Tuning a nanobody against a Facklamia RNase H domain

A phenylalanine on one strand of the target, an RNase H type-1 domain-containing protein from Facklamia, lies against both the framework and CDR3 of the starting nanobody. All structures and binding changes here are computed predictions, not measurements.

Target sequence: MLTIYMDAAFDPKTGEAGLAYVIIDGQSRQYNKYYCSKLMDNHQAEFVCLRQVLRDLLLVKSSLNQVLAIKTDSKIVADSFDKGYVKSNNYQAYLSEILQLADQFDLIFVTWLPEKKNRQADGLAKQALHRQGLVEVLS

Starting nanobody: QLQLVESGGGLVQAGGSMRLSCAASGSSADHGIGWHRQAPGKQRELVAAIAKEKTAQDDSVKGRFTISRDNTKNTVYLQMNSLKVEDTAVYYCARQHNRKGRKKTYWGQGTQVTVSS

Predicted starting complex, target first:
């Protein structure tokens, strides 16, 4: 079982976002940080973050047969993944891609947790927004 | 429509055992199933899961909880042994049904497990 904490930090003045996640596999811990721009809101940043988690894990053959426990403090992301649906046209294309990526994995749960329980991912997302440390720029 | 019916919860003394059942309506596909729990004042967390022939457990229950499947009954079981007061929670069965381009997660109503000291 892989446990993944994800978060995004969004700057509404610039449309910039920092994305981060932490993968826990027993005693092993890994994280990644991403920067992207031209986003519309914080919800879109959270959907883009989940999409990036799945894109990266698809490149890791051993992850396809693992149970993924993805944790987010974005209620809309967790609910939309569970329902396979989101009402807003702003997020439908992202969710559709996320669900198609998710079909490649044996089992994925995306569950909500309070922001105070997601502090490492939150801190990494803020670092990514300011391009602190090793941060990959998404096009 | 896929429906999930949990059963087997109740009151048990610490050190005791309990078996939860999750029966799904419709015998269509071998989908992944997970048991989640939510303790008072805590968020819902994945405890154990089964996908195809592979099982996984959270570290907090490793060696004490066993997930299994009976495909002839379309039922998944959670065997809980050496129960602790900390295992007190509402336990939810969740199943994913994949349609082309439309993954959907179905949740049961939950069953209460209370472990008394």
């Amino acid at each position: 079982m892989l446990t993944i904490y994800m978060d995004a930090a969004f700057d509404p003045k610039t449309g910039e976002a920092g994305l981060a996640y932490v993968i826990i596999d027993g005693q092993s811990r890994q994280y990644n940080k991403y920067y992207c721009s031209k986003l519309m809101d914080n919800h879109q940043a959270e959907f883009v973050c989940l999409r990036q988690v799945l894109r990266d894990l698809l490149l890791v053959k051993s992850s396809l047969n693992q149970v993924l426990a993805i944790k987010t403090d974005s209620k809309i992301v967790a609910d939309s993944f569970d329902k396979g649906y989101v009402k807003s046209n702003n997020y439908q294309a992202y969710l559709s891609e996320i669900l198609q990526l998710a079909d490649q994995f044996d089992l994925i749960f995306v569950t909500w947790l309070p922001e105070k329980k997601n502090r490492q991912a939150d801190g990494l997302a803020k670092q990514a927004l300011h391009r602190q440390g090793l941060v990959e720029v998404l096009s | 429509q896929l429906q999930l019916v949990e059963s087997g919860g109740g009151l048990v003394q610490a050190g005791g055992s309990m078996r939860l059942s999750c029966a799904a309506s419709g015998s269509s596909a071998d989908h992944g199933i997970g048991w989640h729990r939510q303790a008072p004042g805590k968020q819902r967390e994945l405890v154990a899961a089964i996908a195809k022939e592979k099982t996984a457990q959270d570290d907090s229950v490793k060696g004490r909880f066993t997930i299994s499947r009976d495909n002839t009954k379309n039922t998944v079981y959670l065997q809980m042994n050496s129960l602790k007061v900390e295992d007190t929670a509402v336990y939810y069965c969740a199943r994913q049904h994949n349609r082309k381009g439309r993954k959907k997660t179905y949740w049961g109503q939950g069953t209460q497990v209370t472990v008394s000291s």

Numbering is sequential along each chain, not by an antibody scheme, making that phenylalanine target F109. Each step mutates the parent, the best binder so far.

Step 1. K54→V and K104→E replace a CDR2 lysine resting on target N65 and a CDR3 lysine against target K83. So mutated, the binder is predicted to bind less readily, and the parent stays. V54 keeps its contact, whereas E104 only grazes target D82 and K83. The lost packing may outweigh the complementary charge, though neither mutation is tested alone.

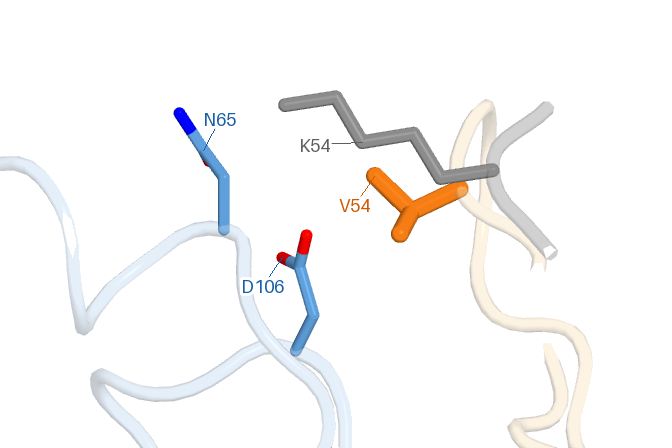
K54→V near target N65 and D106, with the old side chain gray, the new orange and target residues blue. Dashes in these pictures mark polar contacts in a single prediction; some don't hold up in repeat predictions, and the text doesn't count them.

Step 2. G32→D and G34→A add side chains to CDR1 glycines that skim target L107 and F109, respectively. The prediction is worse, and both are dropped. Each now packs against its neighbor, and binder K103 reaches target I108, so added contact is no guarantee of improvement. The glycines may provide needed room or flexibility.

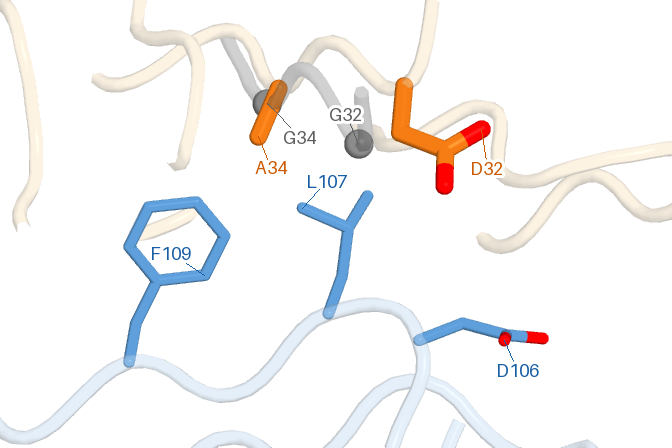
G32→D and G34→A beside target D106, L107 and F109.

Step 3. I33→F alters a CDR1 residue grazing target L107 and F109, and K103→H a CDR3 residue lying on target A102. The predicted effect on binding is positive, and this becomes the parent. F33 remains peripheral, but H103 packs against target F81 and L99 and hydrogen-bonds to the target backbone at F81 and G84. Binder T105 gains a hydrogen bond to target D82. A compact, polar ring plausibly suits this mixed surface, although F33 may contribute.

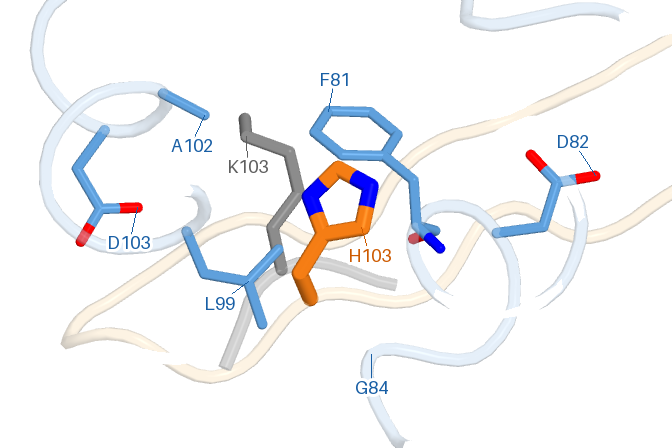
K103→H among target F81, G84, L99 and A102.

Step 4. In CDR3, N98→R replaces a residue contacting target A102 and D103, and G101→N one whose backbone bonds to D103. The pair likely leaves complex formation about unchanged and is not kept. R98 bonds to the target backbone at A102, F105 and D106, while N101 has no stable partner, so gains and losses may cancel.

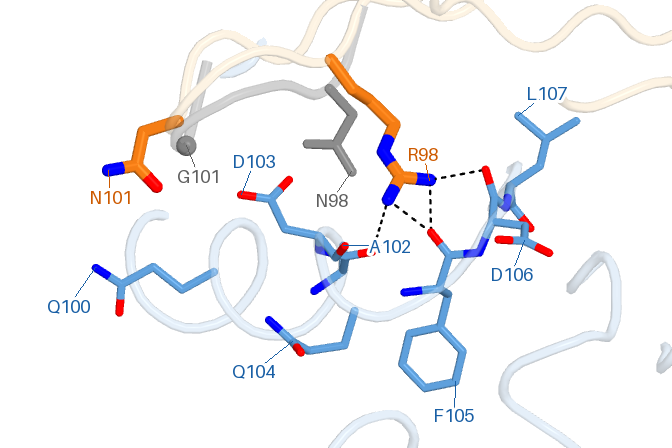
N98→R and G101→N near target A102, D103, F105 and D106.

Step 5. G32→L and F33→Y change CDR1 residues brushing target L107, while D58→W changes a CDR2 residue on target M1. The binder is now expected to bind far less readily, so the parent stands. No reliable complex emerges. Added bulk may be responsible, but there are no contacts to confirm it.

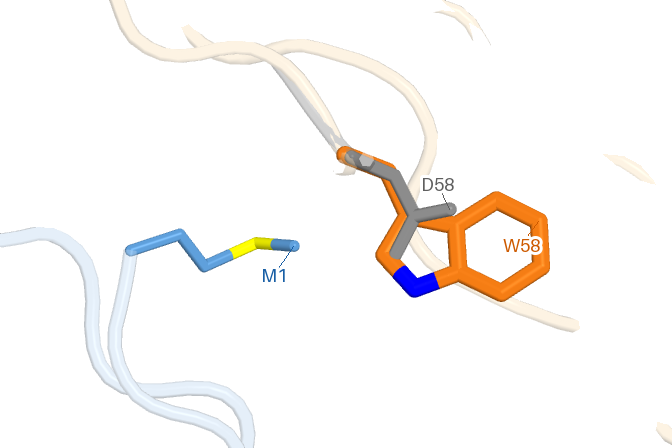
D58→W beside target M1.

Step 6. I50→F and K54→Y put rings at CDR2 positions that scarcely reach target L107 and N65. The computed verdict is little difference, and neither is retained. F50 stays marginal, while Y54 hydrogen-bonds to target N65, Q66 and D106. Binder A51 loses its packing on target D106, perhaps offsetting the gain.

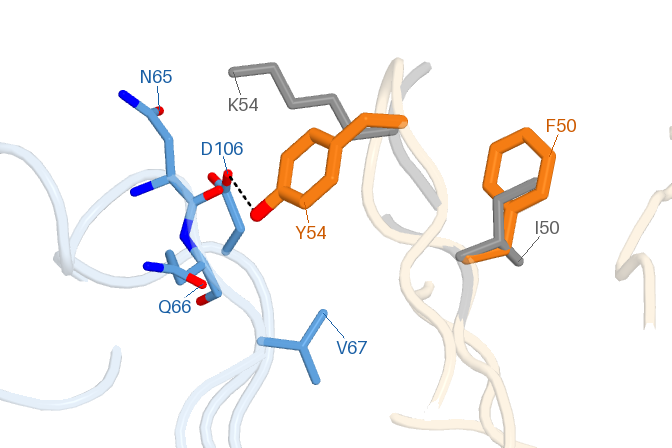
I50→F and K54→Y near target N65, Q66 and D106.

Step 7. A56→E and D58→Y alter CDR2 contacts with target V67 and M1, joined by N98→R beside target A102 and D103. The modelled effect is negative, and all are discarded. R98 again bonds to the target backbone, but E56 and Y58 hold no lasting contacts, and binder T105 loses a bond to target D82. A charged side chain may be ill suited to the nonpolar valine.

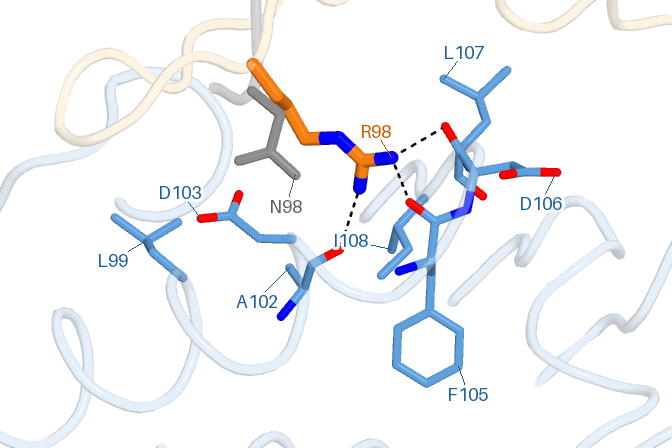
N98→R alongside target A102, F105 and D106.

Step 8. G32→Y enlarges the glycine near target L107, and A51→R a CDR2 alanine packed against target D106 and L107. Together they are predicted to strongly disfavor complex formation and are rejected. The binder cannot be placed with confidence, possibly because large side chains crowd this strand.

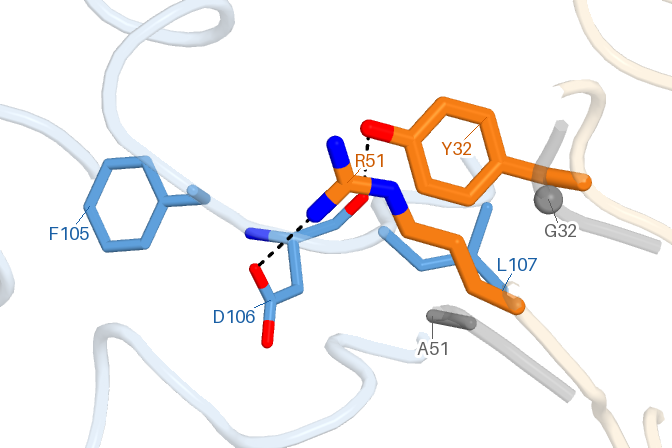
G32→Y and A51→R near target F105, D106 and L107.

Step 9. F33→V shrinks the ring skimming target L107 and F109, while Q96→F replaces a CDR3 glutamine that lies on L107 and hydrogen-bonds to the backbone of target I108. The binder is predicted to bind far less readily, and the parent remains. V33 stays peripheral, and F96 packs against target F81, L107 and I108 without the bond. Covering a backbone polar group without satisfying it may be costly, though V33 could share the blame.

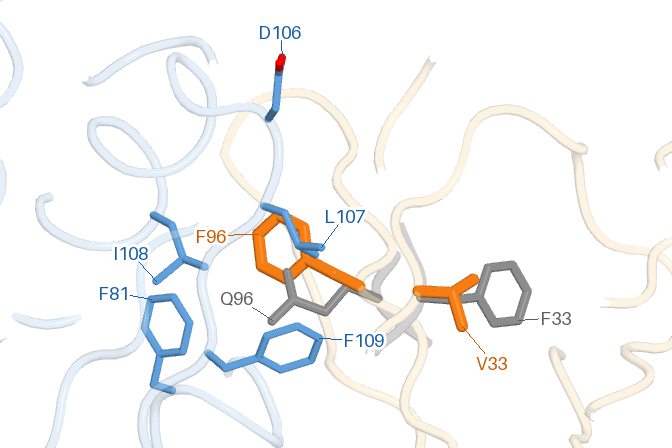
Q96→F and F33→V near target F81, L107, I108 and F109.

Step 10. K54→V, at a position now scarcely touching target N65, accompanies N98→R beside target A102 and D103. The prediction is essentially no difference, and neither is kept. V54 remains marginal. R98 bonds to the target backbone at F105 and D106, but binder T105 loses its packing on target F109, perhaps an even trade.

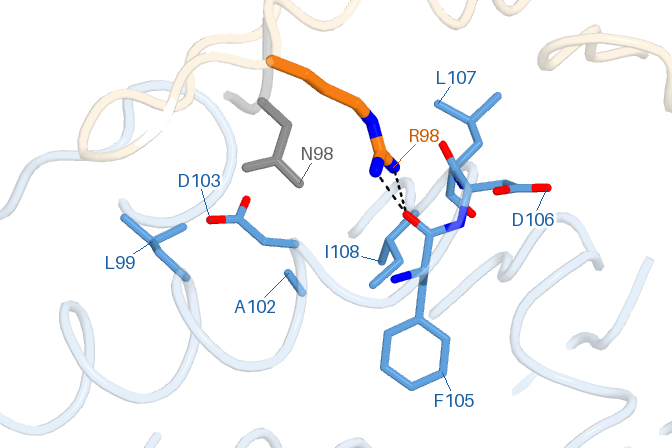
N98→R near target D103, F105 and D106.

Step 11. H31→D changes a CDR1 residue with no stable contact, A51→G trims the alanine on target D106 and L107, and K54→S shortens the lysine near target N65. The computed effect is positive, and all three enter the parent. S54 packs against target Q66, and its hydroxyl joins the backbones of binder residues 52 to 54 in bonding to target D106. Smaller residues may let the loop cradle this carboxylate, compensating for its lost salt bridge with binder K52. No single mutation can be credited.

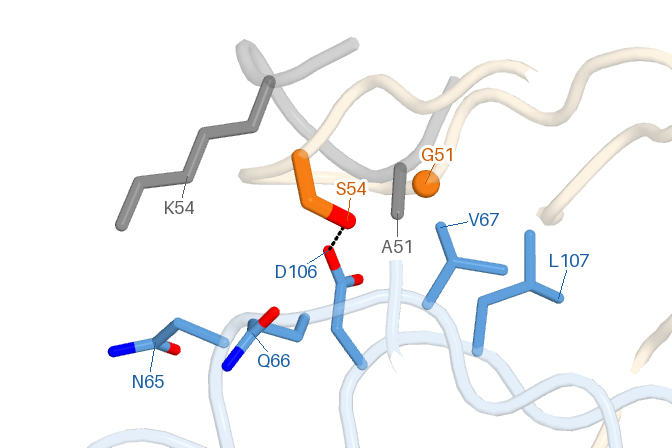
K54→S and A51→G around target Q66, D106 and L107.

Step 12. K52→I changes a CDR2 residue whose backbone bonds to target D106, and N98→R one resting on target D103. They likely leave complex formation much as it was and are set aside. I52 keeps the bond, and R98 forms a salt bridge with target D106, which may add little to a carboxylate already well supplied with partners.

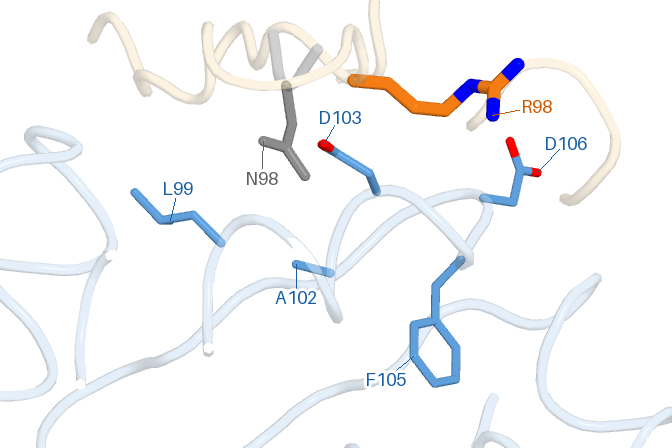
N98→R beside target D103 and D106.

Step 13. G34→K and A56→K replace small residues, the first grazing target F109 and the second lying on target M1 and V67. The binder is expected to bind much less readily, so the parent is unchanged. No dependable pose results. Long, charged side chains probably fit these nonpolar surfaces poorly.

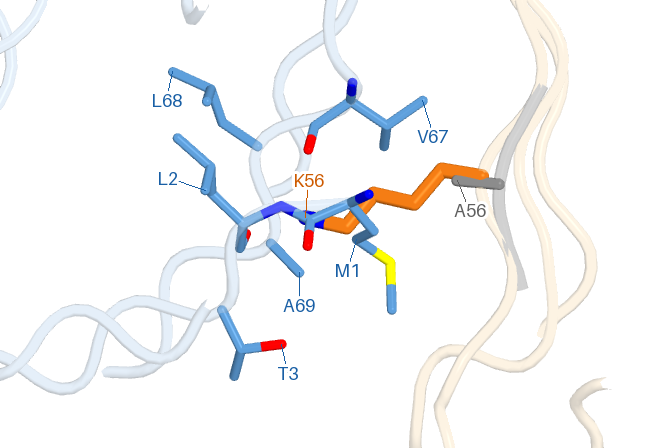
A56→K, overlaid on the parent's pose, near target M1 and V67.

Step 14. A49→F enlarges a CDR2 alanine against target V67 and F109, and H103→M removes the ring at target F81, G84 and L99. The prediction is far worse, and both are dropped. The arrangement of the complex becomes uncertain. Crowding at position 49 or loss of the histidine's side-chain hydrogen bond could each be the cause.

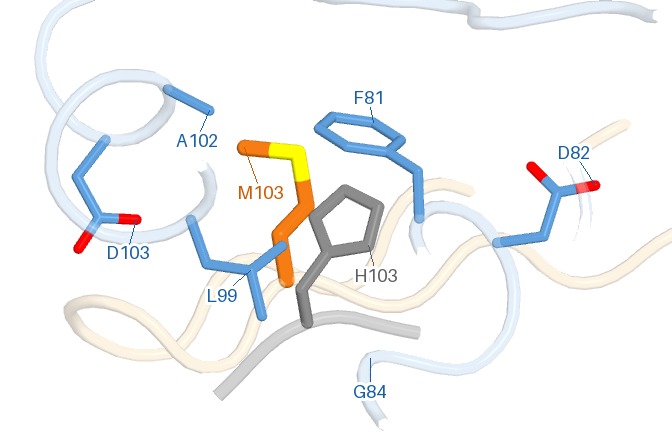
H103→M among target F81, G84 and L99.

Step 15. K52→I, at the backbone contact with target D106, is paired with Q57→S, at a CDR2 position brushing target M1. The predicted effect is about neutral, and the parent stays. Both contacts persist, suggesting that neither original side chain matters much here.

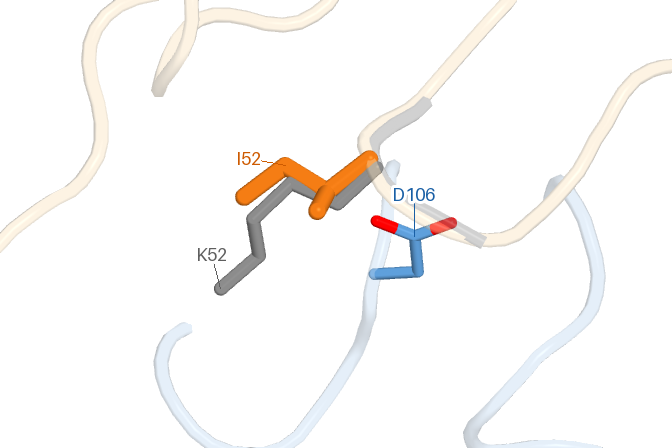
K52→I beside target D106.

Step 16. K52→I, again at target D106, comes with A56→G, which removes a methyl group from against target M1 and V67. The pair likely favors complex formation and is kept. I52 retains its backbone bond, G56 only grazes its neighbors, and binder N98 stops packing on target D103. These contacts do not explain the gain. Steps 12 and 15 hint that it depends on G56, alone or with I52.

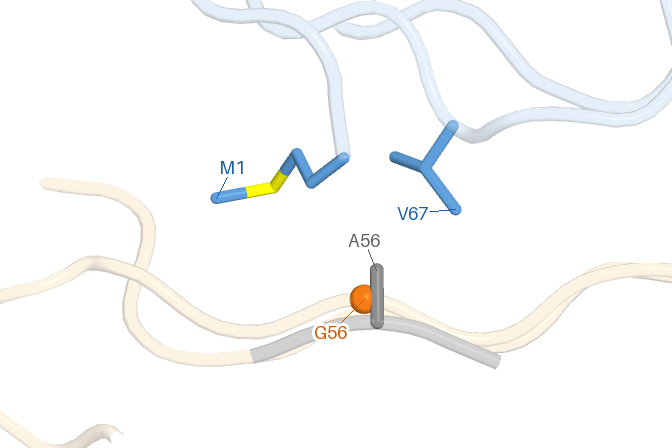
A56→G near target M1 and V67.

The best design comes from step 16 and is predicted to bind far better than the start. It carries H31→D, I33→F, A51→G, K52→I, K54→S, A56→G and K103→H.

Final nanobody: QLQLVESGGGLVQAGGSMRLSCAASGSSADDGFGWHRQAPGKQRELVAAIGIESTGQDDSVKGRFTISRDNTKNTVYLQMNSLKVEDTAVYYCARQHNRKGRHKTYWGQGTQVTVSS

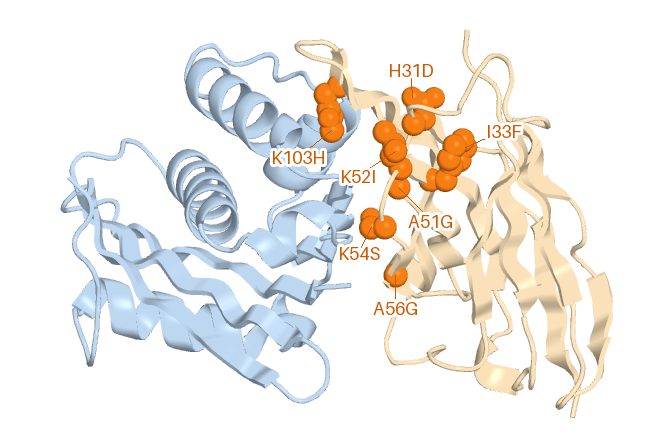
The final complex, with the target pale blue, the binder pale orange and the mutated side chains as orange spheres.

The predictions favor a binder that surrounds target F109 with H36, L46, A49 and A94, then secures that patch with hydrogen bonds. In CDR3, they favor an amide at 96 for the backbone of target I108 and a polar ring at 103 beside target F81, with binder T105 and framework W107 bonding to target D82. In CDR2, they favor small residues at 51, 54 and 56, with the loop backbone and a serine hydroxyl holding target D106. They disfavor variants that add bulk at binder positions 32, 34, 49, 51 or 58, put charge at 56, or make 96 or 103 nonpolar, although each such mutation is seen only in combination with others.